Designing an antibody Fv against sulfite reductase

The target is sulfite reductase from unclassified Desulfobacterales, possibly a single domain of it: MPTVEYEGKTFTVDEDGFIDNFENWSPEWVRYVKTVEGIEELNDEHHKCVDFLQEYYKKNGIAPMVRVFSKVTGYKLKHIYELFPSGPGKGACKMAGLPKPTGCV

The starting Fv, numbered sequentially along each chain, is: VH: EVQLQQSGAELVRPGALVKLSCKASGFNLTNIIMHWVKQRPEQGLEWIGWIFAGFGLTIYDPRFRGKASITADTSSNTAYLQLSSLTSEDAAVYYCATDTGGDTDAMEYWGQGTTLTVSA VL: DIQMTQSPSSLFASLGGKVTITCKASQDILKYLAWFQHKPGKGPRLLIHYASTLQPGIPSRFSGSGSGRDYSFSISNLEPEDIATYYCLQVSDGDTFGGGTKLEIK

In silico complex, binder last:
Amino acid sequence: MPTVEYEGKTFTVDEDGFIDNFENWSPEWVRYVKTVEGIEELNDEHHKCVDFLQEYYKKNGIAPMVRVFSKVTGYKLKHIYELFPSGPGKGACKMAGLPKPTGCV
Amino acid sequence: EVQLQQSGAELVRPGALVKLSCKASGFNLTNIIMHWVKQRPEQGLEWIGWIFAGFGLTIYDPRFRGKASITADTSSNTAYLQLSSLTSEDAAVYYCATDTGGDTDAMEYWGQGTTLTVSA
Amino acid sequence: DIQMTQSPSSLFASLGGKVTITCKASQDILKYLAWFQHKPGKGPRLLIHYASTLQPGIPSRFSGSGSGRDYSFSISNLEPEDIATYYCLQVSDGDTFGGGTKLEIK
């Protein structure tokens, strides 16, 4: 599997760039994905999304459906794309260290 | 395998209340979204709303607020659609349908439908 | 509220032919659109999600495309089993079905 090195940390990723094990997630991973997404600064809304996604995944063992993500955070799908240019899956779930969501690549 | 078994046909009077059920098997209802959809021959398919019992979330199309109430009983793995103040316009086939997994937009599995008839 | 305009409302086509159905959304739905087949006496069948992704087991003669507000669904090499009503569904903000397209084959 490919690896990524960022700020002194090495991450193993799948073919789509998702971290291979949620337990290897760290703040350095967040900053790496920020760079890949082209996000200039992470704000409270980004952190709210990542925190929700991680909490959901820890409790349920899978990523939330996009409509659950949107409803619980209160963010419309378009706004999630504004926060994460690659969208709720390839952007937000990836930053949160979750596995690639089914069906929305 | 995922299966959605809906309750049998209903014949009810105008002004009454009915509660339709959709029993899921092959997955835990707390982990999925359950949709309800109305079908009348001349009106096509109309989305009523969905429930995500695991987060206590219920969402309705505005046209069904005050008409429909969606609930779930996670212990019996069953979702419910309650329709109140029935009129002839509520006579239809009602479907439950679900999304499973990380894909948030696919009503991949559907129940067989429940026919509701409203008679004077 | 997102409104979906599906066209045409009915189609007549020949076996082996091709048909195209369109759906136009009242706003950008970011490809969050699905296509369903509905036959009398059965529940709807999901054919395509995310505008163009075929469900497992769906023949490749079914296809979908589009972005923004404008989406198309096509069936090539029409077979008798394709006689049905077809619906689009947007899932970007709430859920809204298109009005449906009844396909008849001669």
């Amino acid at each position: 599997m490919p690896t990524v090195e960022y700020e002194g940390k090495t991450f193993t990723v799948d073919e789509d760039g998702f971290i291979d094990n949620f337990e290897n997630w760290s703040p350095e991973w967040v900053r790496y994905v920020k760079t890949v997404e082209g996000i200039e600064e992470l704000n409270d809304e980004h952190h709210k999304c990542v925190d929700f996604l991680q909490e959901y995944y820890k409790k349920n063992g899978i990523a939330p459906m996009v409509r659950v993500f949107s409803k619980v955070t209160g963010y419309k799908l378009k706004h999630i794309y504004e926060l994460f240019p690659s969208g709720p899956g390839k952007g937000a779930c990836k930053m949160a260290g979750l596995p690639k969501p089914t069906g929305c690549v | 395998e995922v299966q959605l078994q809906q309750s049998g046909a209903e014949l009810v009077r105008p002004g009454a209340l009915v509660k339709l059920s959709c029993k899921a098997s092959g997955f835990n209802l707390t982990n999925i979204i359950m949709h309800w959809v109305k079908q009348r021959p001349e009106q096509g398919l109309e989305w009523i709303g969905w429930i995500f019992a695991g987060f206590g979330l219920t969402i309705y199309d505005p046209r069904f607020r005050g008409k429909a109430s969606i609930t779930a009983d996670t212990s019996s793995n069953t979702a419910y659609l309650q329709l109140s103040s029935l009129t002839s316009e509520d006579a239809a086939v009602y479907y439950c349908a679900t999304d499973t997994g990380g894909d948030t937009d696919a009503m991949e599995y559907w129940g067989q439908g429940t026919t509701l008839t409203v008679s004077a | 509220d997102i409104q979906m305009t599906q066209s045409p409302s009915s189609l007549f086509a020949s076996l082996g032919g091709k048909v195209t159905i369109t759906c136009k959304a009242s706003q950008d739905i970011l490809k969050y659109l699905a296509w369903f087949q509905h036959k009398p006496g059965k529940g709807p069948r999901l054919l395509i999600h995310y505008a163009s992704t075929l469900q497992p087991g769906i023949p490749s003669r079914f296809s979908g495309s589009g972005s923004g507000r404008d989406y198309s669904f096509s069936i090539s090499n029409l077979e008798p089993e394709d006689i049905a009503t077809y619906y689009c569904l947007q899932v970007s903000d709430g859920d809204t079905f298109g009005g449906g397209t009844k396909l008849e084959i001669k």

All structures and binding effects here come from computation rather than measurement.

1. Is heavy H35→Y / F55→T / G101→M beneficial, detrimental or neutral against the starting baseline? It is predicted to be highly detrimental. In the baseline, heavy H35 rests against target R67, heavy F55 covers target F52, Y56 and V72, and heavy G101 grazes target M65. The variant has no reliable modelled placement, so the cause is unclear.

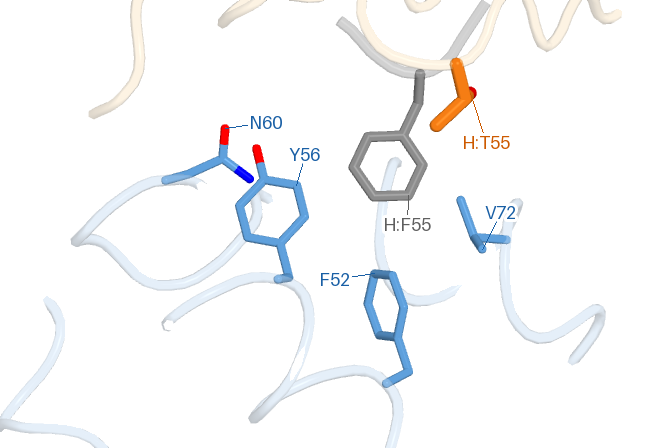
Heavy F55→T near target F52, Y56 and V72, with the old side chain gray, the new one orange and target residues blue. Dashes in these pictures mark polar contacts in a single prediction; the description keeps to bonds found in a majority of the models.

2. Does binding rise after heavy T104→E? No, predicted binding stays flat. This CDR-H3 threonine only brushes target M65, and glutamate just as lightly touches target V66, T102, G103 and V105. The new charge finds no partner, and the baseline stays.

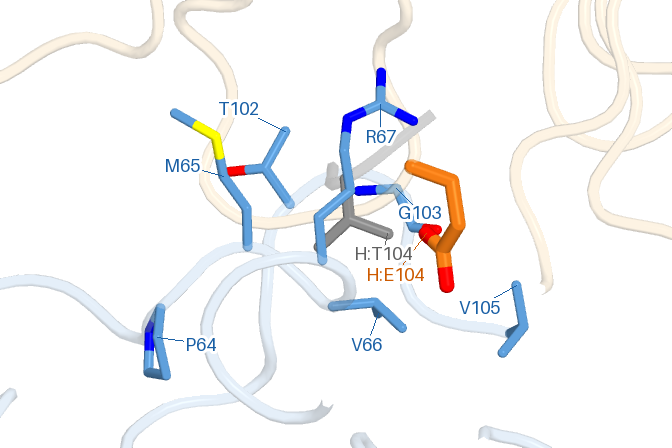
Heavy T104→E near target M65, V66, T102, G103 and V105.

3. Does heavy W50→Y bind more tightly or more loosely than the baseline? Far more loosely, by prediction. The CDR-H2 tryptophan lies against target R67 and K71, long cationic side chains that suit a broad aromatic face. The tyrosine variant cannot be placed confidently, but its smaller ring may be too little for this site.

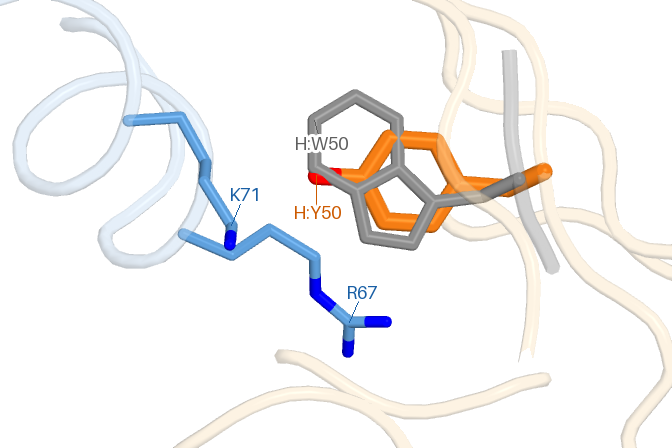
Heavy W50→Y beside target R67 and K71.

4. What happens with heavy G54→L / D105→E and light L30→F? Predicted binding improves, and this becomes the baseline. Heavy D105 scarcely reached target R67. The longer glutamate forms a salt bridge with it, packs against target M65 and V66, and hydrogen-bonds to the V66 backbone. Heavy L54 grazes target N60, while light F30 keeps leucine's contacts with target L77, K78 and Y81. The extra reach in CDR-H3 plausibly helps, though no substitution is isolated.

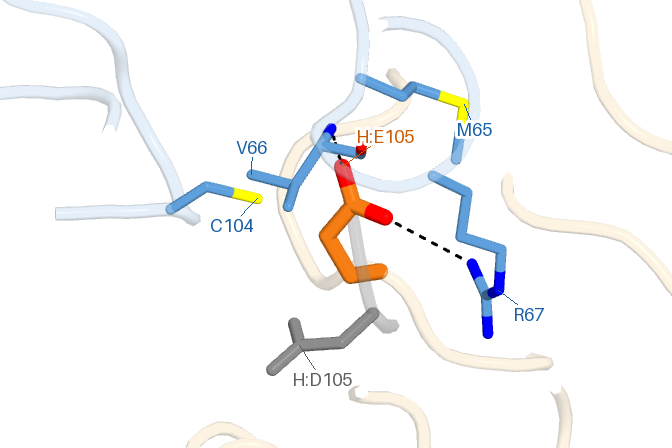
Heavy D105→E beside target M65, V66 and R67.

5. How does heavy D103→P with light D93→I / D95→W affect the favourability of binding? It is predicted to drop steeply. Heavy D103 sat against target T102, and in CDR-L3, light D93 and D95 formed salt bridges with target K76 and R67. No dependable complex emerges. Losing both acids is a likely cause, although proline could also distort CDR-H3.

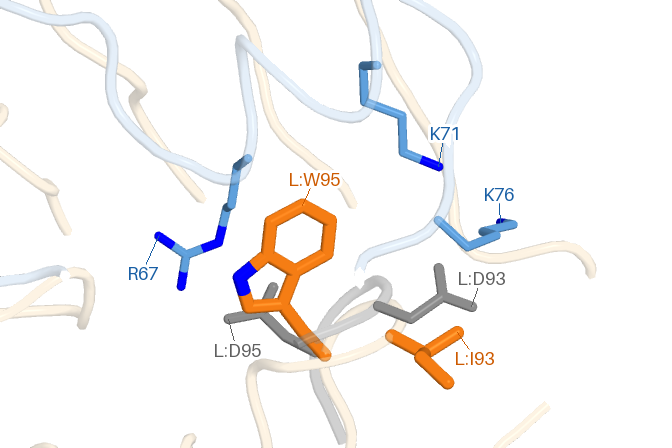
Light D93→I / D95→W, overlaid on the baseline pose, near target R67, K71 and K76.

6. What does heavy G101→E do to the bound state? The modelled bound state is about as stable as before. Glycine makes no steady contact, and glutamate only skims target I62 and T102. This CDR-H3 position seems peripheral, and the substitution is not kept.

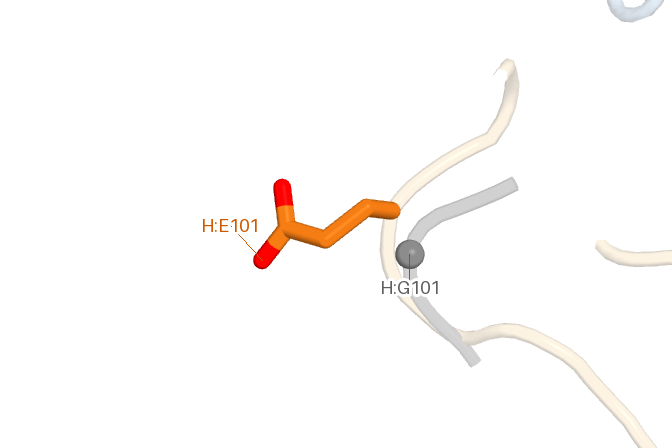
Heavy G101→E, with no target residue near enough to draw.

7. Which label fits heavy F55→H: beneficial, detrimental or neutral? Detrimental, the prediction says. Phenylalanine in CDR-H2 covers target F52, Y56, V68 and V72, whereas histidine keeps only a faint touch on Y56. Heavy E105 also loses its salt bridge. The smaller, more polar ring probably suits this hydrophobic patch poorly.

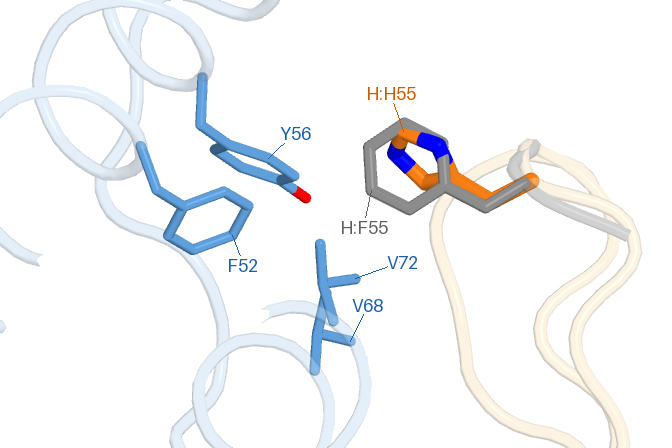
Heavy F55→H beside target F52, Y56, V68 and V72.

8. Does binding rise after light G94→D? Yes, it is predicted to rise, giving a new baseline. Glycine had no lasting contact, but aspartate forms a salt bridge with target K71, and neighbouring light D93 now pairs with that lysine too. A third consecutive acid in CDR-L3 appears to complement this basic surface, even though heavy W50 and light V91 ease off target R67.

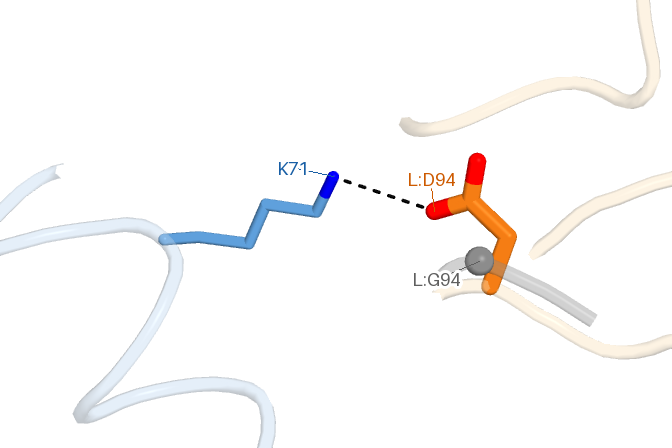
Light G94→D beside target K71.

9. Is binding tighter or looser with heavy E105→M and light Y32→V / Y50→M? It is expected to be looser. Heavy M105 packs against target V66 and R67 but cannot form a salt bridge. Light Y32 contacted target V66, L77 and C104, and valine retains only L77. Light Y50 rested on target V105, whereas methionine merely brushes target Y81. Lost aromatic packing may matter as well as lost charge. The baseline stands.

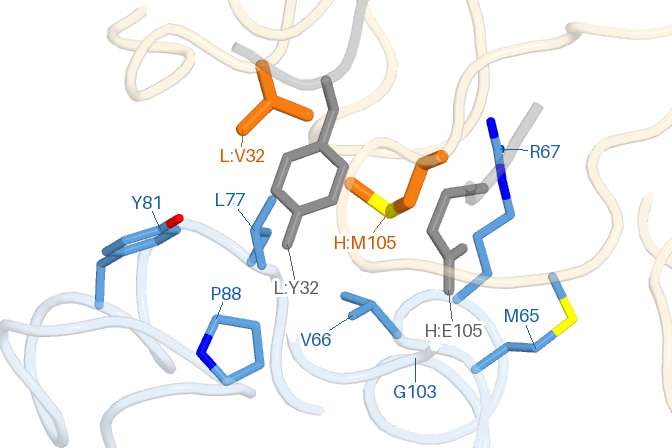
Heavy E105→M and light Y32→V near target M65, V66, R67, L77 and Y81.

10. What happens if we go with heavy F55→Y / G101→E and light F30→L? Computed binding improves, and all three substitutions enter the baseline. Heavy Y55 keeps a large ring against target F52, Y56 and V72, while heavy E101 makes no steady contact. Light L30, the original residue, packs against target L77 and Y81. Elsewhere, light Y32 regains a hydrogen bond to target Y81, heavy W50 returns to target R67, and light D93 lets go of target K71. The gain cannot be assigned to one substitution.

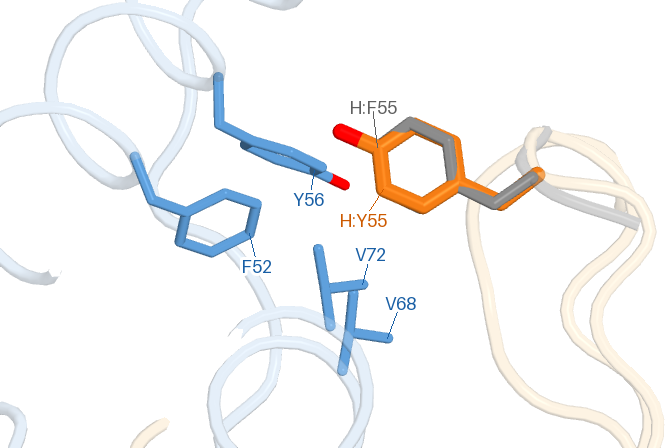
Heavy F55→Y beside target F52, Y56, V68 and V72.

11. How is the favourability of binding affected by heavy E105→Y? It is essentially unaffected in the prediction, so glutamate stays. Tyrosine gives up the salt bridge to target R67 and the hydrogen bonds to the backbone of target V66 and R67, yet packs against both residues. That packing may compensate, suggesting that charge is not essential here.

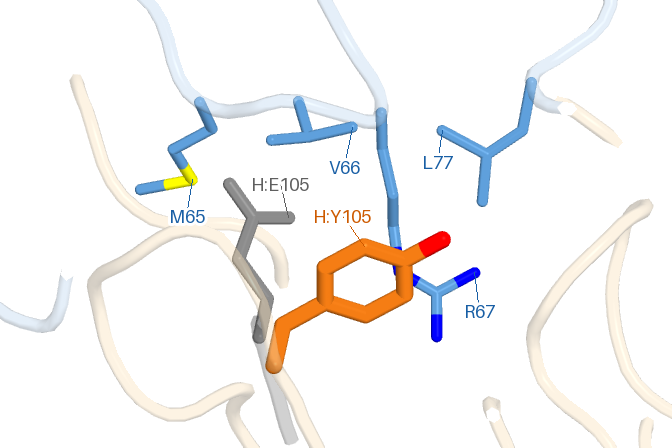
Heavy E105→Y beside target M65, V66 and R67.

12. How would you describe the impact of heavy D99→Q on the bound state? Its predicted stability barely changes. Heavy D99 formed a salt bridge with target R67 in the starting design, but in this baseline it only grazes target M65, as glutamine does. There seems to be little to lose, and the baseline is retained.

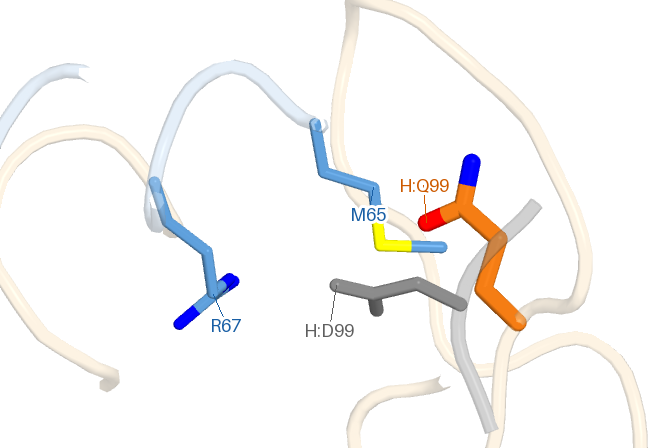
Heavy D99→Q near target M65 and R67.

13. Is heavy L57→Y / T104→L with light V91→F beneficial, detrimental or neutral? Strongly detrimental, as modelled. Heavy position 57 trades a faint contact with target K71 for one with V72. Heavy L104 gains packing on target V105, and light F91 presses on target R67, which valine hardly touched. Meanwhile, heavy W50 leaves R67, and heavy E105 loses its packing on target M65 and hydrogen bond to V66. The added bulk may displace better interactions.

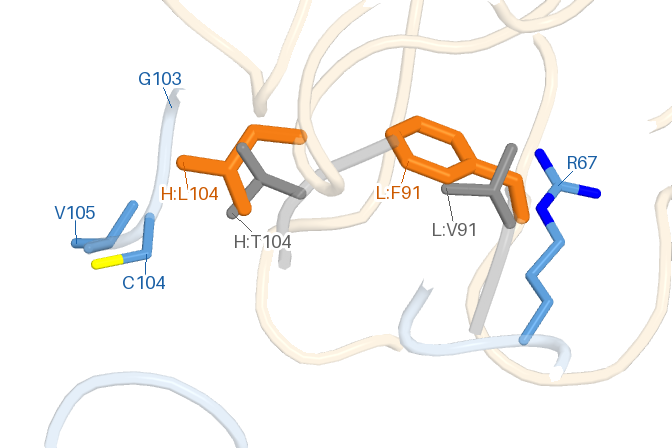
Heavy T104→L and light V91→F near target R67, G103, C104 and V105.

14. Does binding rise after heavy N31→I / Y55→N and light Y32→N? No, predicted binding falls sharply. Heavy position 31 makes only glancing contacts either way. Heavy N55 leaves the hydrophobic patch, except for a trace of contact with target V72. Light N32 barely reaches target L77 and loses the packing and hydrogen bond to target Y81. Two small polar side chains probably cannot replace the rings.

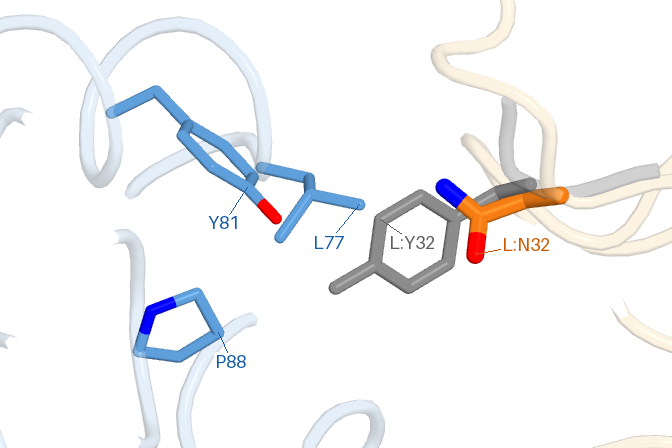
Light Y32→N near target L77, Y81 and P88.

15. Does heavy L54→G bind more tightly or more loosely than the baseline? Neither; it is predicted to bind about as well. Leucine only skims target Y56 and N60, and glycine makes no steady contact. Leucine stays, but this reversal suggests it contributed little in trial 4.

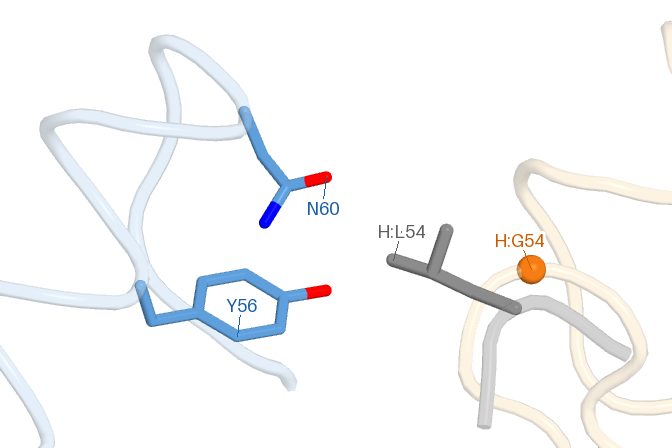
Heavy L54→G near target Y56 and N60.

16. What happens with heavy I32→V and light D93→S / D95→K? Predicted binding gets much weaker, and no trustworthy pose is found. Heavy I32 had no steady contact, so suspicion falls on the light chain. Serine cannot keep the salt bridge to target K76, and lysine puts a positive charge where aspartate paired with target R67.

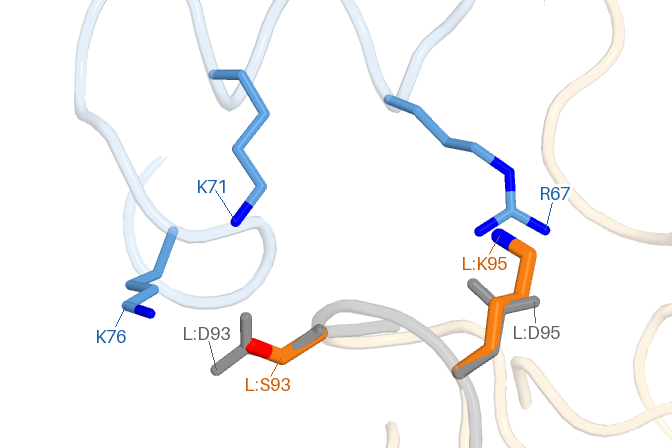
Light D93→S / D95→K, overlaid on the baseline pose, near target R67, K71 and K76.

17. How does heavy I32→K / L57→N / D103→Y affect the favourability of binding? It is computed to go down a long way. Heavy K32 newly grazes target M65, and heavy N57, like leucine, hardly touches target K71. Heavy Y103 replaces light contacts with packing on target V66, P88, G89 and C104. However, heavy E105 loses its packing on V66 and hydrogen bond to the R67 backbone, and heavy Y55 slips off target F52. These losses may contribute, but the contacts do not clearly explain so large a drop.

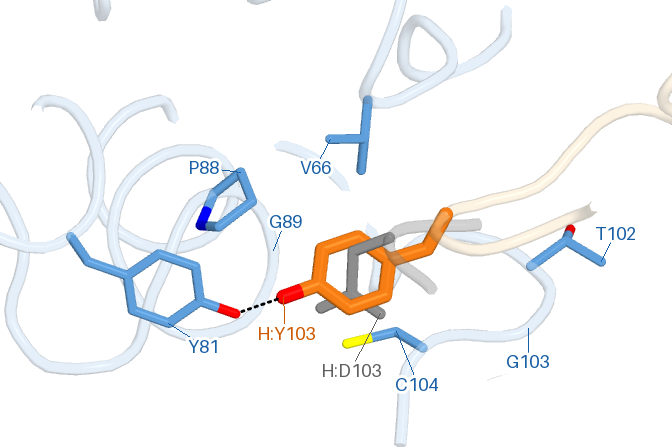
Heavy D103→Y near target V66, P88, G89, T102 and C104.

The best design is the baseline from trial 10, predicted to bind far better than the start. It carries heavy G54→L / F55→Y / G101→E / D105→E and light G94→D: VH: EVQLQQSGAELVRPGALVKLSCKASGFNLTNIIMHWVKQRPEQGLEWIGWIFALYGLTIYDPRFRGKASITADTSSNTAYLQLSSLTSEDAAVYYCATDTEGDTEAMEYWGQGTTLTVSA VL: DIQMTQSPSSLFASLGGKVTITCKASQDILKYLAWFQHKPGKGPRLLIHYASTLQPGIPSRFSGSGSGRDYSFSISNLEPEDIATYYCLQVSDDDTFGGGTKLEIK

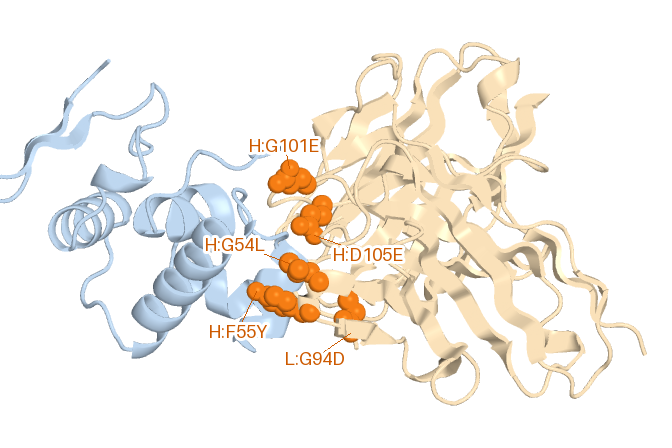
The whole final complex, with the target pale blue, the binder pale orange and side chains that differ from the start as orange spheres.

The predictions favor acids at light 93, 94 and 95, facing target K76, K71 and R67 respectively, and tryptophan at heavy 50 against R67 and K71. They favor phenylalanine or tyrosine at heavy 55, over target F52, Y56 and V72. Heavy 105 does comparably with glutamate or tyrosine against target V66 and R67. Light L30 and Y32 cover target L77 and Y81, and both variants that shrank Y32 fared worse, though alongside other substitutions. Heavy I33, F52 and I59 supply further packing but were never varied, while heavy 54, 99, 101 and 104 each tolerate a single substitution.

The predictions argue against tyrosine at heavy 50, smaller polar residues at heavy 55, and stripping the acids from CDR-L3. They also caution against bulk that gains new contacts while disturbing those around target V66 and R67.